Scientist: The target is ribosome-binding factor A: MQGVDRTRRVAQAIAEELPAALREVKDPRVTGLITIHGVTVSRDLGVAKVRFDVLGGADTAAAVAGLHHAAGFLRSRLATALRLRRMPELRFELDPPSRIEDLLRRIGAEGGAA

The starting minibinder is: DDDEEFSHALLVFAERLKSMEVEEGPNGYFIVDIYLDDKDGPKEIIIIFKNKKEAEEFAEKVEKELEKALSQ

Predicted starting complex, target first:
Amino acid sequence: MQGVDRTRRVAQAIAEELPAALREVKDPRVTGLITIHGVTVSRDLGVAKVRFDVLGGADTAAAVAGLHHAAGFLRSRLATALRLRRMPELRFELDPPSRIEDLLRRIGAEGGAA
Amino acid sequence: DDDEEFSHALLVFAERLKSMEVEEGPNGYFIVDIYLDDKDGPKEIIIIFKNKKEAEEFAEKVEKELEKALSQ
Repeated sequence: MQGVDRTRRVAQAIAEELPAALREVKDPRVTGLITIHGVTVSRDLGVAKVRFDVLGGADTAAAVAGLHHAAGFLRSRLATALRLRRMPELRFELDPPSRIEDLLRRIGAEGGAA
Repeated sequence: DDDEEFSHALLVFAERLKSMEVEEGPNGYFIVDIYLDDKDGPKEIIIIFKNKKEAEEFAEKVEKELEKALSQ
């Protein structure tokens, strides 16, 4: 019981802080619409699965590669912000976009020509 | 077709939108930060732009579309 509560608290904390950490990523491939759909953490706190989507950027595959490249930085940044002694390894899983994400992509695309 | 679905999606978005802000990020990047009230609790969407002009233009387009949808 206690272990389940801890994994939920860690997952929630990661989900809440991850957008702020993403804003600090310097990899030029990480641009466009980035949405965190959810985080789950393994019972032993070894792995955090981050479900996300990337839309509206120049190249979705490049953005995904940039996130994987930044995973170590993101892990360290989160560990510091959340004051965790045992910080899970981040594993990113791409999710299908929501209706709102598709809407935002369409709005952004209208001004992109020129 | 597309226009009716687009307008309906805008109304749903307007109902759930809590805030939208343009913020300067590190290294000269600009971010449109969107907070939504969703069925599964608050959601945050970030959109990262390489410069201020693009971020502000995007935010303006969103505001314009919301105004049109809400005013009929």

All structures and binding effects here are computed predictions rather than measurements.

In the first round, does L to Q at binder position 10 reduce affinity for the target?

Colleague: Yes, predicted affinity falls sharply. L10, in the binder's first helix, rests against target L103, whereas the glutamine variant has no reliably modelled complex. A polar amide probably suits that hydrophobic contact poorly. The starting design remains the parent sequence.

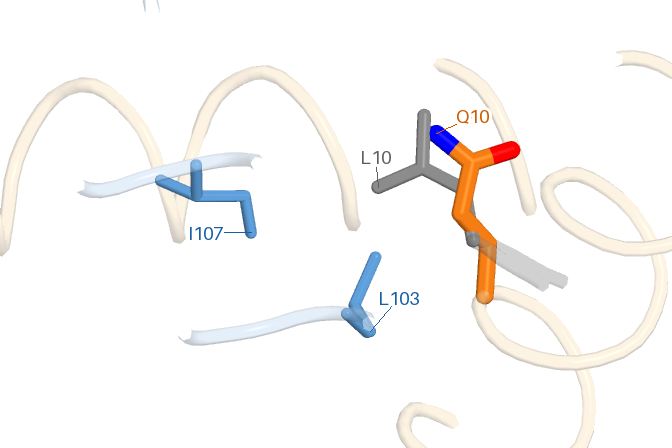
L to Q at binder position 10 near target L103 and I107, with the old side chain gray, the new one orange and target residues blue. The close-ups each come from a single predicted structure, whose polar contacts are dashed; only those that persist from model to model count as bonds in the text.

Scientist: Is L to Y at position 36, with I to M at 45, beneficial, detrimental or neutral?

Colleague: Detrimental, by prediction, so neither is kept. On the binder's second strand, Y36 meets target I100 just as leucine does. On its third, I45 contacts target L33 and L104, and methionine reaches T35, I100 and E101 as well. That wider reach brings no overall benefit, and the contacts don't explain the loss.

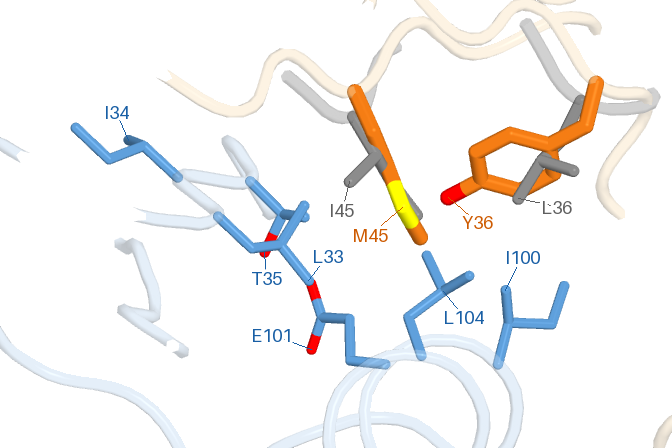
I to M at 45 and L to Y at 36, with target L33, I34, T35, I100, E101 and L104.

Scientist: Would K to P at position 39 disrupt binding?

Colleague: No, predicted binding looks undisturbed. Neither residue makes lasting contact with the target from this binder loop, which apparently tolerates proline's rigidity. With no gain, the parent sequence keeps lysine.

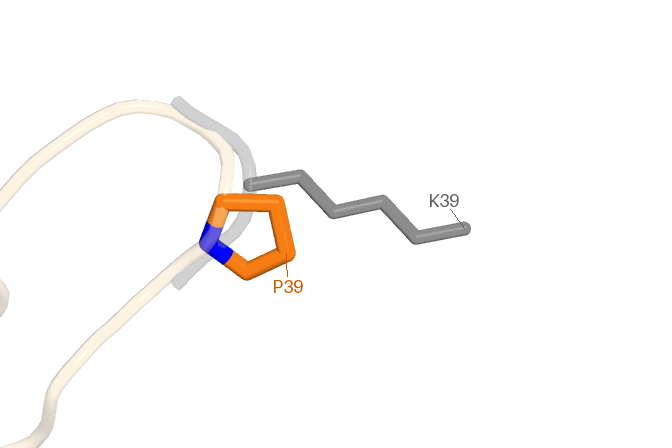
K to P at 39, with no target residue close enough to draw.

Scientist: True or false: A to M at position 9, L to V at 36 and I to S at 46 together strengthen binding.

Colleague: False; predicted binding gets much weaker, and the set is dropped. In the parent sequence, A9 touches target L103 and L36 touches target I100. Binder I46 lies against target L22 and I34, sharing a backbone hydrogen bond with the latter. The variant cannot be placed with confidence. Serine may lack the hydrophobic bulk to support that strand pairing, but any of the substitutions could contribute.

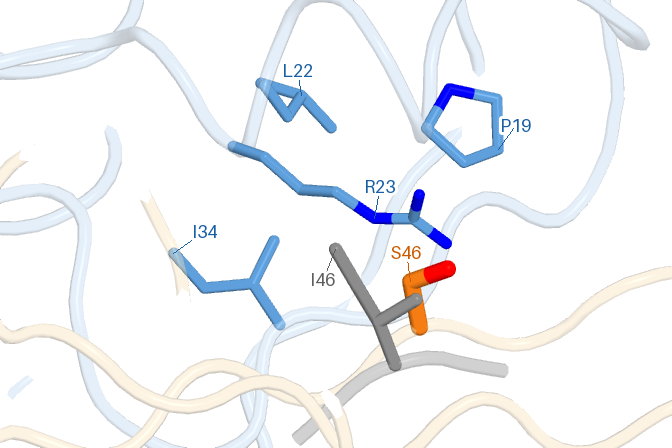
I to S at 46, with target P19, L22, R23 and I34.

Scientist: What's the verdict on F to W at position 13, I to H at 45 and I to L at 48?

Colleague: Unfavorable: far weaker predicted binding, so the parent sequence stands. Binder F13 nestles among target I100, L103 and L104, and binder I45 meets target L33 and L104. Binder I48 contacts target T31 and pairs with the backbone of G32. No dependable arrangement emerges for the variant. A larger ring or a more polar histidine might upset the packing around target L104, though neither is isolated.

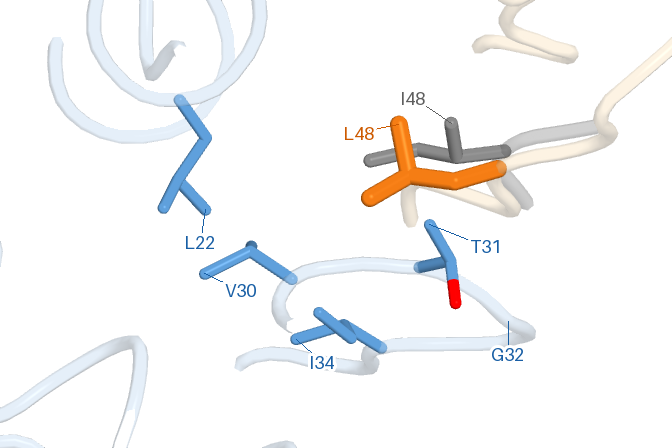
I to L at 48, with target L22, V30, T31, G32 and I34.

Scientist: Would N to L at position 27 be a step backward?

Colleague: Yes, computed binding worsens greatly, and asparagine stays. N27 sits in a binder loop against target K26; with leucine, the binding geometry becomes uncertain. Leucine is similar in size, so I suspect the loop needs asparagine's polarity or its ease in forming turns.

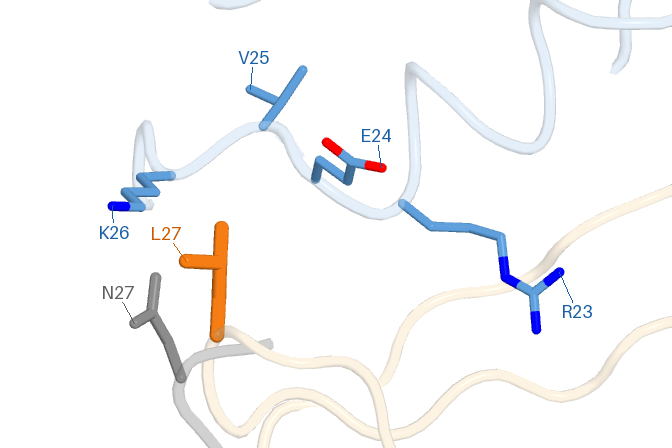
N to L at 27, overlaid on the parent's pose, with target R23, E24, V25 and K26.

Scientist: Does Y to Q at position 29 reduce affinity?

Colleague: No, predicted affinity increases, and this becomes the parent sequence. On the binder's second strand, Y29 only grazes target P28, while glutamine hydrogen-bonds to the backbone of target R23. Binder N27 also gains a hydrogen bond to the backbone of target E24. A flexible amide seems well suited to the backbone groups available at the end of this target helix.

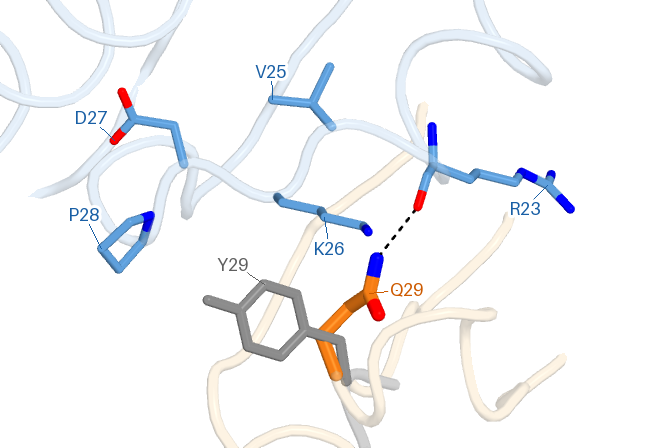
Y to Q at 29, with target R23, V25, K26, D27 and P28.

Scientist: How would you label F to S at position 6, L to V at 10 and I to Y at 46?

Colleague: Strongly detrimental in the prediction, and none carries forward. Binder F6 covers target L103, R106 and I107, with binder L10 also on L103, while binder I46 meets target L22 and I34. The variant has no trustworthy placement. Shrinking the helix residues could strip away hydrophobic contact, and tyrosine could crowd the paired strands.

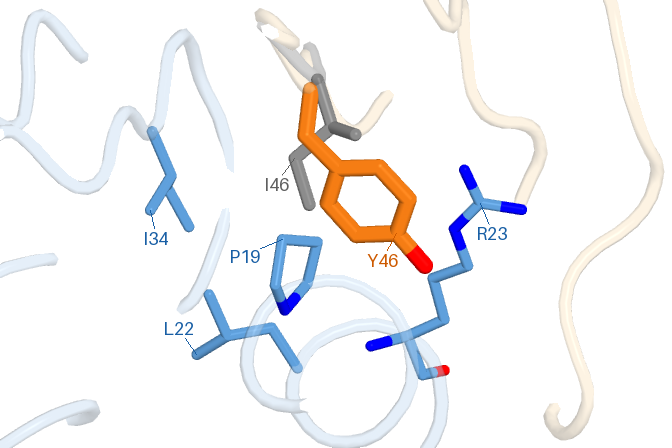
I to Y at 46, overlaid on the parent's pose, with target P19, L22, R23 and I34.

Scientist: Would I to L at position 47, with V to Y at 62, disrupt binding?

Colleague: Yes, modelled binding is badly disrupted, so both are discarded. Binder I47 touches target G32 and L33, and leucine retains only L33. In the binder's second helix, Y62 meets target I107 as valine does. The binder shifts, however: its K43 gains a salt bridge to target E101 and its F58 reaches target I107, but its P26 and N27 lose their contacts with target E24, and its P42 leaves target T35. Tyrosine's bulk may force the shift, though leucine could share the blame.

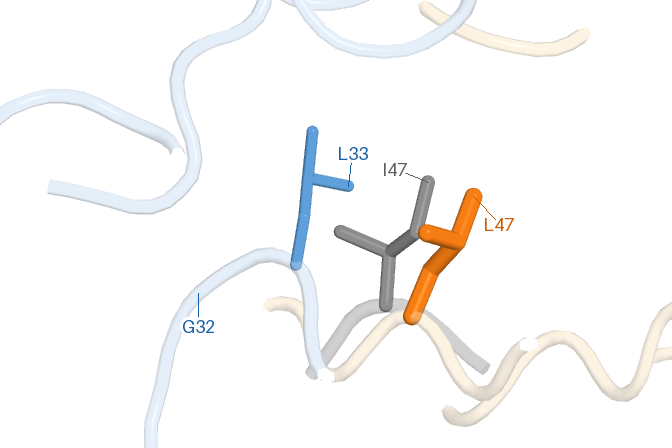
I to L at 47, with target G32 and L33.

Scientist: True or false: F to L at position 6 plus I to R at 46 strengthens binding.

Colleague: False; binding is expected to be far weaker, and the parent sequence is unchanged. The new contacts are too uncertain to describe. Leucine offers less surface than binder F6 to target L103, R106 and I107, and arginine would bring a charge to where binder I46 meets the nonpolar target L22 and I34. Either could be costly.

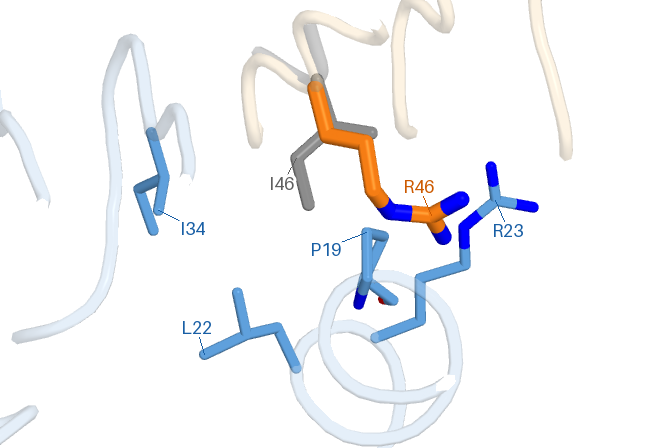
I to R at 46, overlaid on the parent's pose, with target P19, L22, R23 and I34.

Scientist: What's the verdict on F to L at position 6, E to D at 44 and I to A at 46?

Colleague: Unfavorable: much weaker computed binding, with no convincing complex, so nothing is kept. Binder E44, on the third strand, touches target P19 and forms a salt bridge with R23. Aspartate keeps the charge but has less reach, while the other substitutions trim hydrophobic contacts at binder positions 6 and 46. Their effects can't be separated.

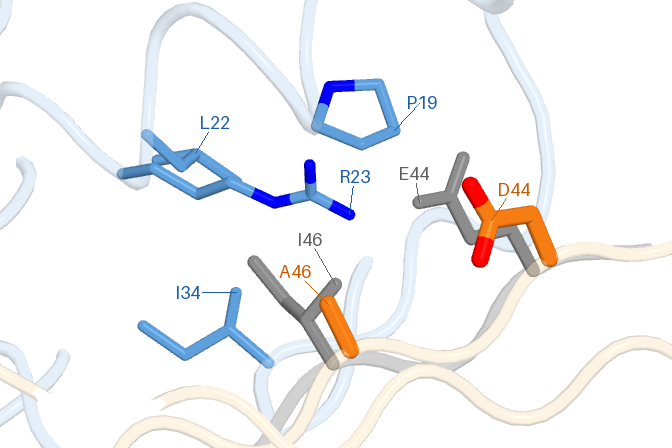
I to A at 46 and E to D at 44, with target P19, L22, R23 and I34.

Scientist: Would A to N at position 9, with I to G at 47, be a step backward?

Colleague: No, it is a predicted step forward, and both enter the parent sequence. Binder position 9 trades contact with target L103 for R99, a plausible neighbor for an amide. Glycine only brushes target G32 and L33, where isoleucine sits snugly, but binder F58 now reaches L33, perhaps using the vacated room. Meanwhile, binder L36, I45 and I46 lose contact with target I100, L104 and L22, respectively. The contacts only partly explain the gain, and neither substitution can take sole credit.

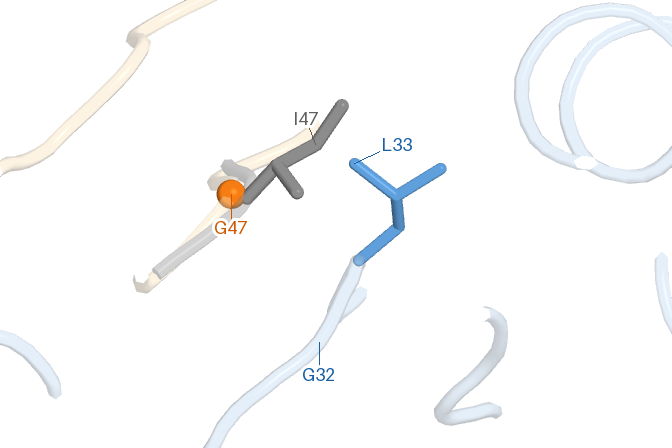
I to G at 47, with target G32 and L33.

Scientist: Does I to L at position 46, on its own, reduce affinity?

Colleague: Yes, predicted affinity drops steeply, so isoleucine stays. Binder I46 now leans on target P19 and retains its backbone hydrogen bond with target I34. The leucine variant finds no reliable placement. Since the two side chains are hydrophobic isomers, shape probably matters: isoleucine branches next to the backbone and favors a strand conformation. That also fits the losses in rounds containing serine, tyrosine, arginine or alanine here.

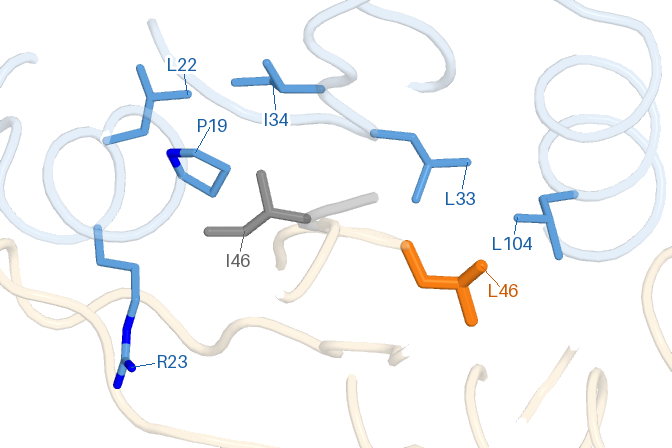
I to L at 46, overlaid on the parent's pose, with target P19, L22, R23, L33, I34 and L104.

Scientist: Choose a label for V to L at position 12: beneficial, detrimental or neutral.

Colleague: Neutral, as modelled. In the binder's first helix, V12 scarcely reaches target I100, and the longer leucine settles against it. The added contact brings no clear advantage, so the parent sequence keeps valine.

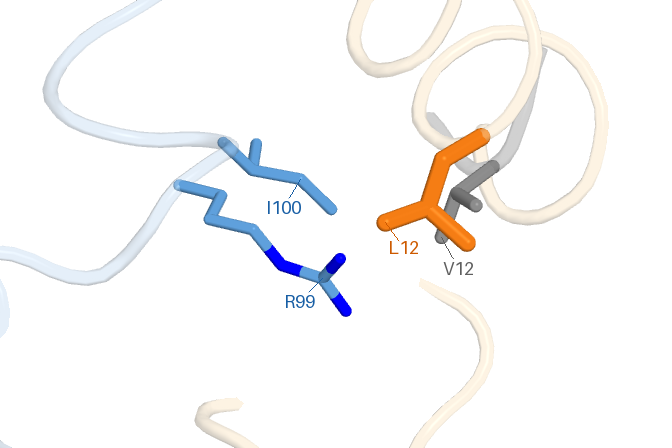
V to L at 12, with target R99 and I100.

Scientist: Would D to N at position 33, I to L at 46 and E to H at 65 disrupt binding?

Colleague: Yes, predicted binding suffers severely, and the set is rejected. Asparagine removes the charge behind binder D33's salt bridge to target R23. Binder E65 touches target I107 near the like-charged E110, so histidine might ease repulsion, but there is no credible complex in which to check. Leucine at 46 is already very damaging alone, so this round says little about the others.

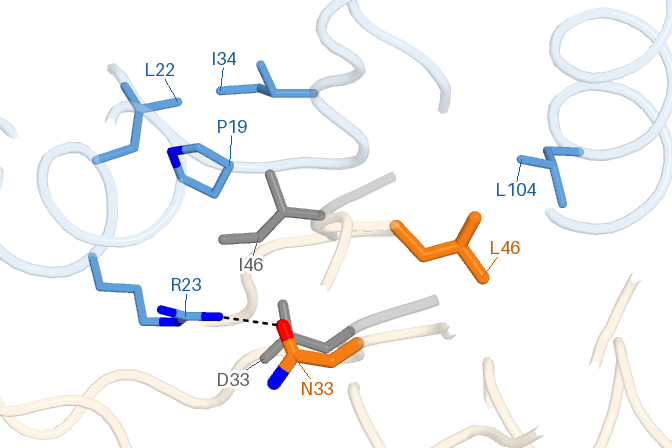
I to L at 46 and D to N at 33, with target P19, L22, R23, I34 and L104.

Scientist: True or false: R to Y at position 16 with I to L at 48 strengthens binding.

Colleague: False; computed binding gets weaker, and neither is adopted. Binder R16, in the first helix, lies against target I100, while tyrosine finds no consistent partner. At binder position 48, leucine preserves contact with target V30 and the backbone bond to G32, but loses T31. Binder P42 also loses target T35. Thinner packing at these sites plausibly explains the decline.

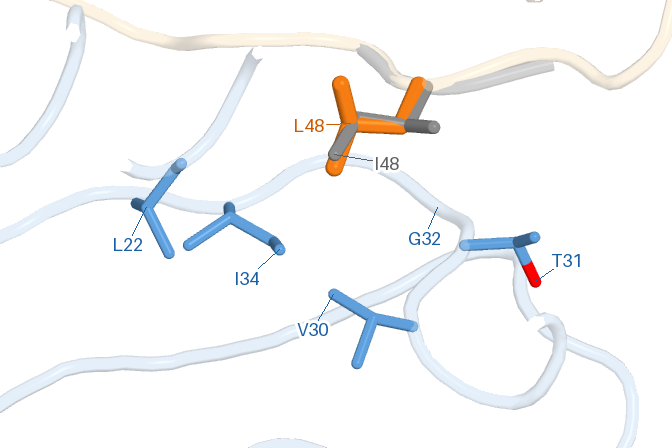
I to L at 48, with target L22, V30, T31, G32 and I34.

Scientist: What's the verdict on P to T at position 42, E to R at 44 and I to V at 45?

Colleague: Unfavorable: far weaker predicted binding, leaving the parent sequence in place. Threonine gives up the binder loop's contact with target T35, though binder V45 still touches T35 as isoleucine does. Binder R44 keeps the contact with target P19 but puts a positive charge beside target R23. Repulsion is a likely contributor, and a new contact between binder V62 and target I107 doesn't compensate.

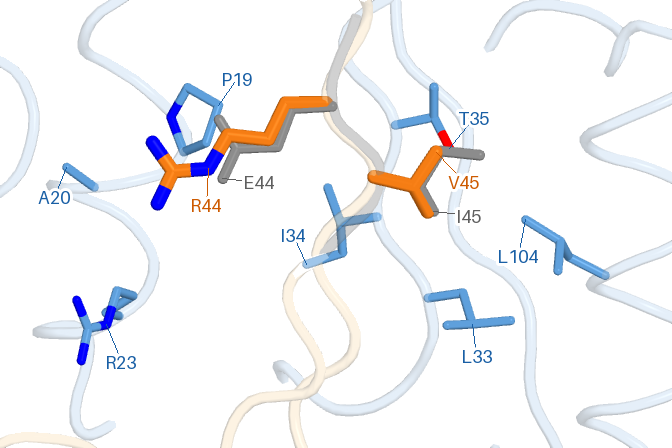
E to R at 44 and I to V at 45, with target P19, A20, R23, L33, I34, T35 and L104.

Scientist: Would D to S at position 1, H to E at 8 and V to L at 12 be a step backward?

Colleague: No, predicted binding improves, and all are kept. Binder position 1 has no stable target contact either way. In the binder's first helix, E8 lightly touches target R99, where histidine has no steady partner, L12 closes against target I100, and N9 gains a hydrogen bond to target R99. Since leucine alone is neutral, the gain may come from a better polar setting for R99, or from the combination.

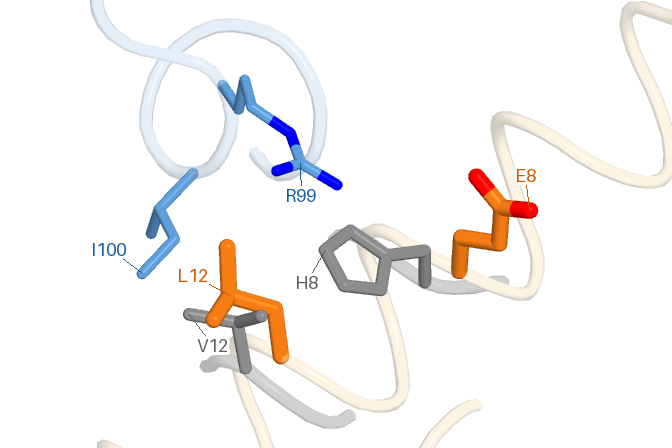
V to L at 12 and H to E at 8, with target R99 and I100.

Scientist: Which design comes out best overall?

Colleague: This one, with a confidently modelled interface and far better predicted binding than the start. It carries S1, E8, N9, L12, Q29 and G47: SDDEEFSENLLLFAERLKSMEVEEGPNGQFIVDIYLDDKDGPKEIIGIFKNKKEAEEFAEKVEKELEKALSQ

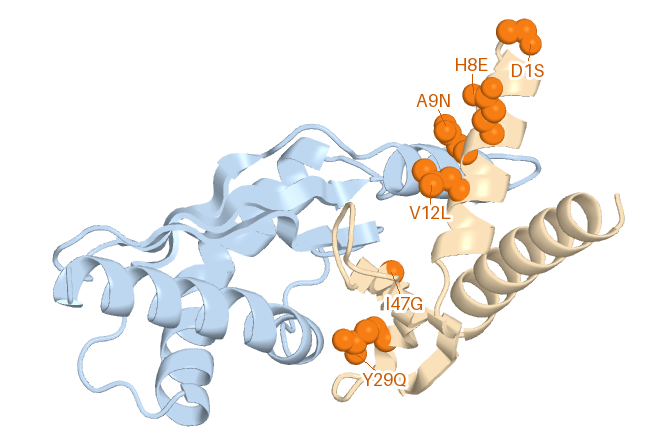
The final complex, with the target pale blue, the binder pale orange and side chains that differ from the start as orange spheres.

Scientist: So what does this target want from a binder?

Colleague: The predictions favor a hydrophobic face against target I100, L103, L104 and I107, supplied by binder F6, L10 and F13, with support from L12, F58 and V62. They also favor a strand that pairs with the backbone of target I34 and G32 through binder I46 and I48. Isoleucine's particular shape appears important at 46, whereas 47 can be glycine, at least alongside N9.

Around that center, they favor matched polar groups: binder E23, D33 and E44 offer negative charge to target R23, the amides of binder N27 and Q29 bond to the backbone of target E24 and R23, and binder N9 bonds to target R99.

They argue against glutamine at binder position 10 and leucine at 27 or 46. Less certainly, because those substitutions come in groups, they discourage shrinking binder F6, adding bulk at 62, or placing positive charge beside target R23.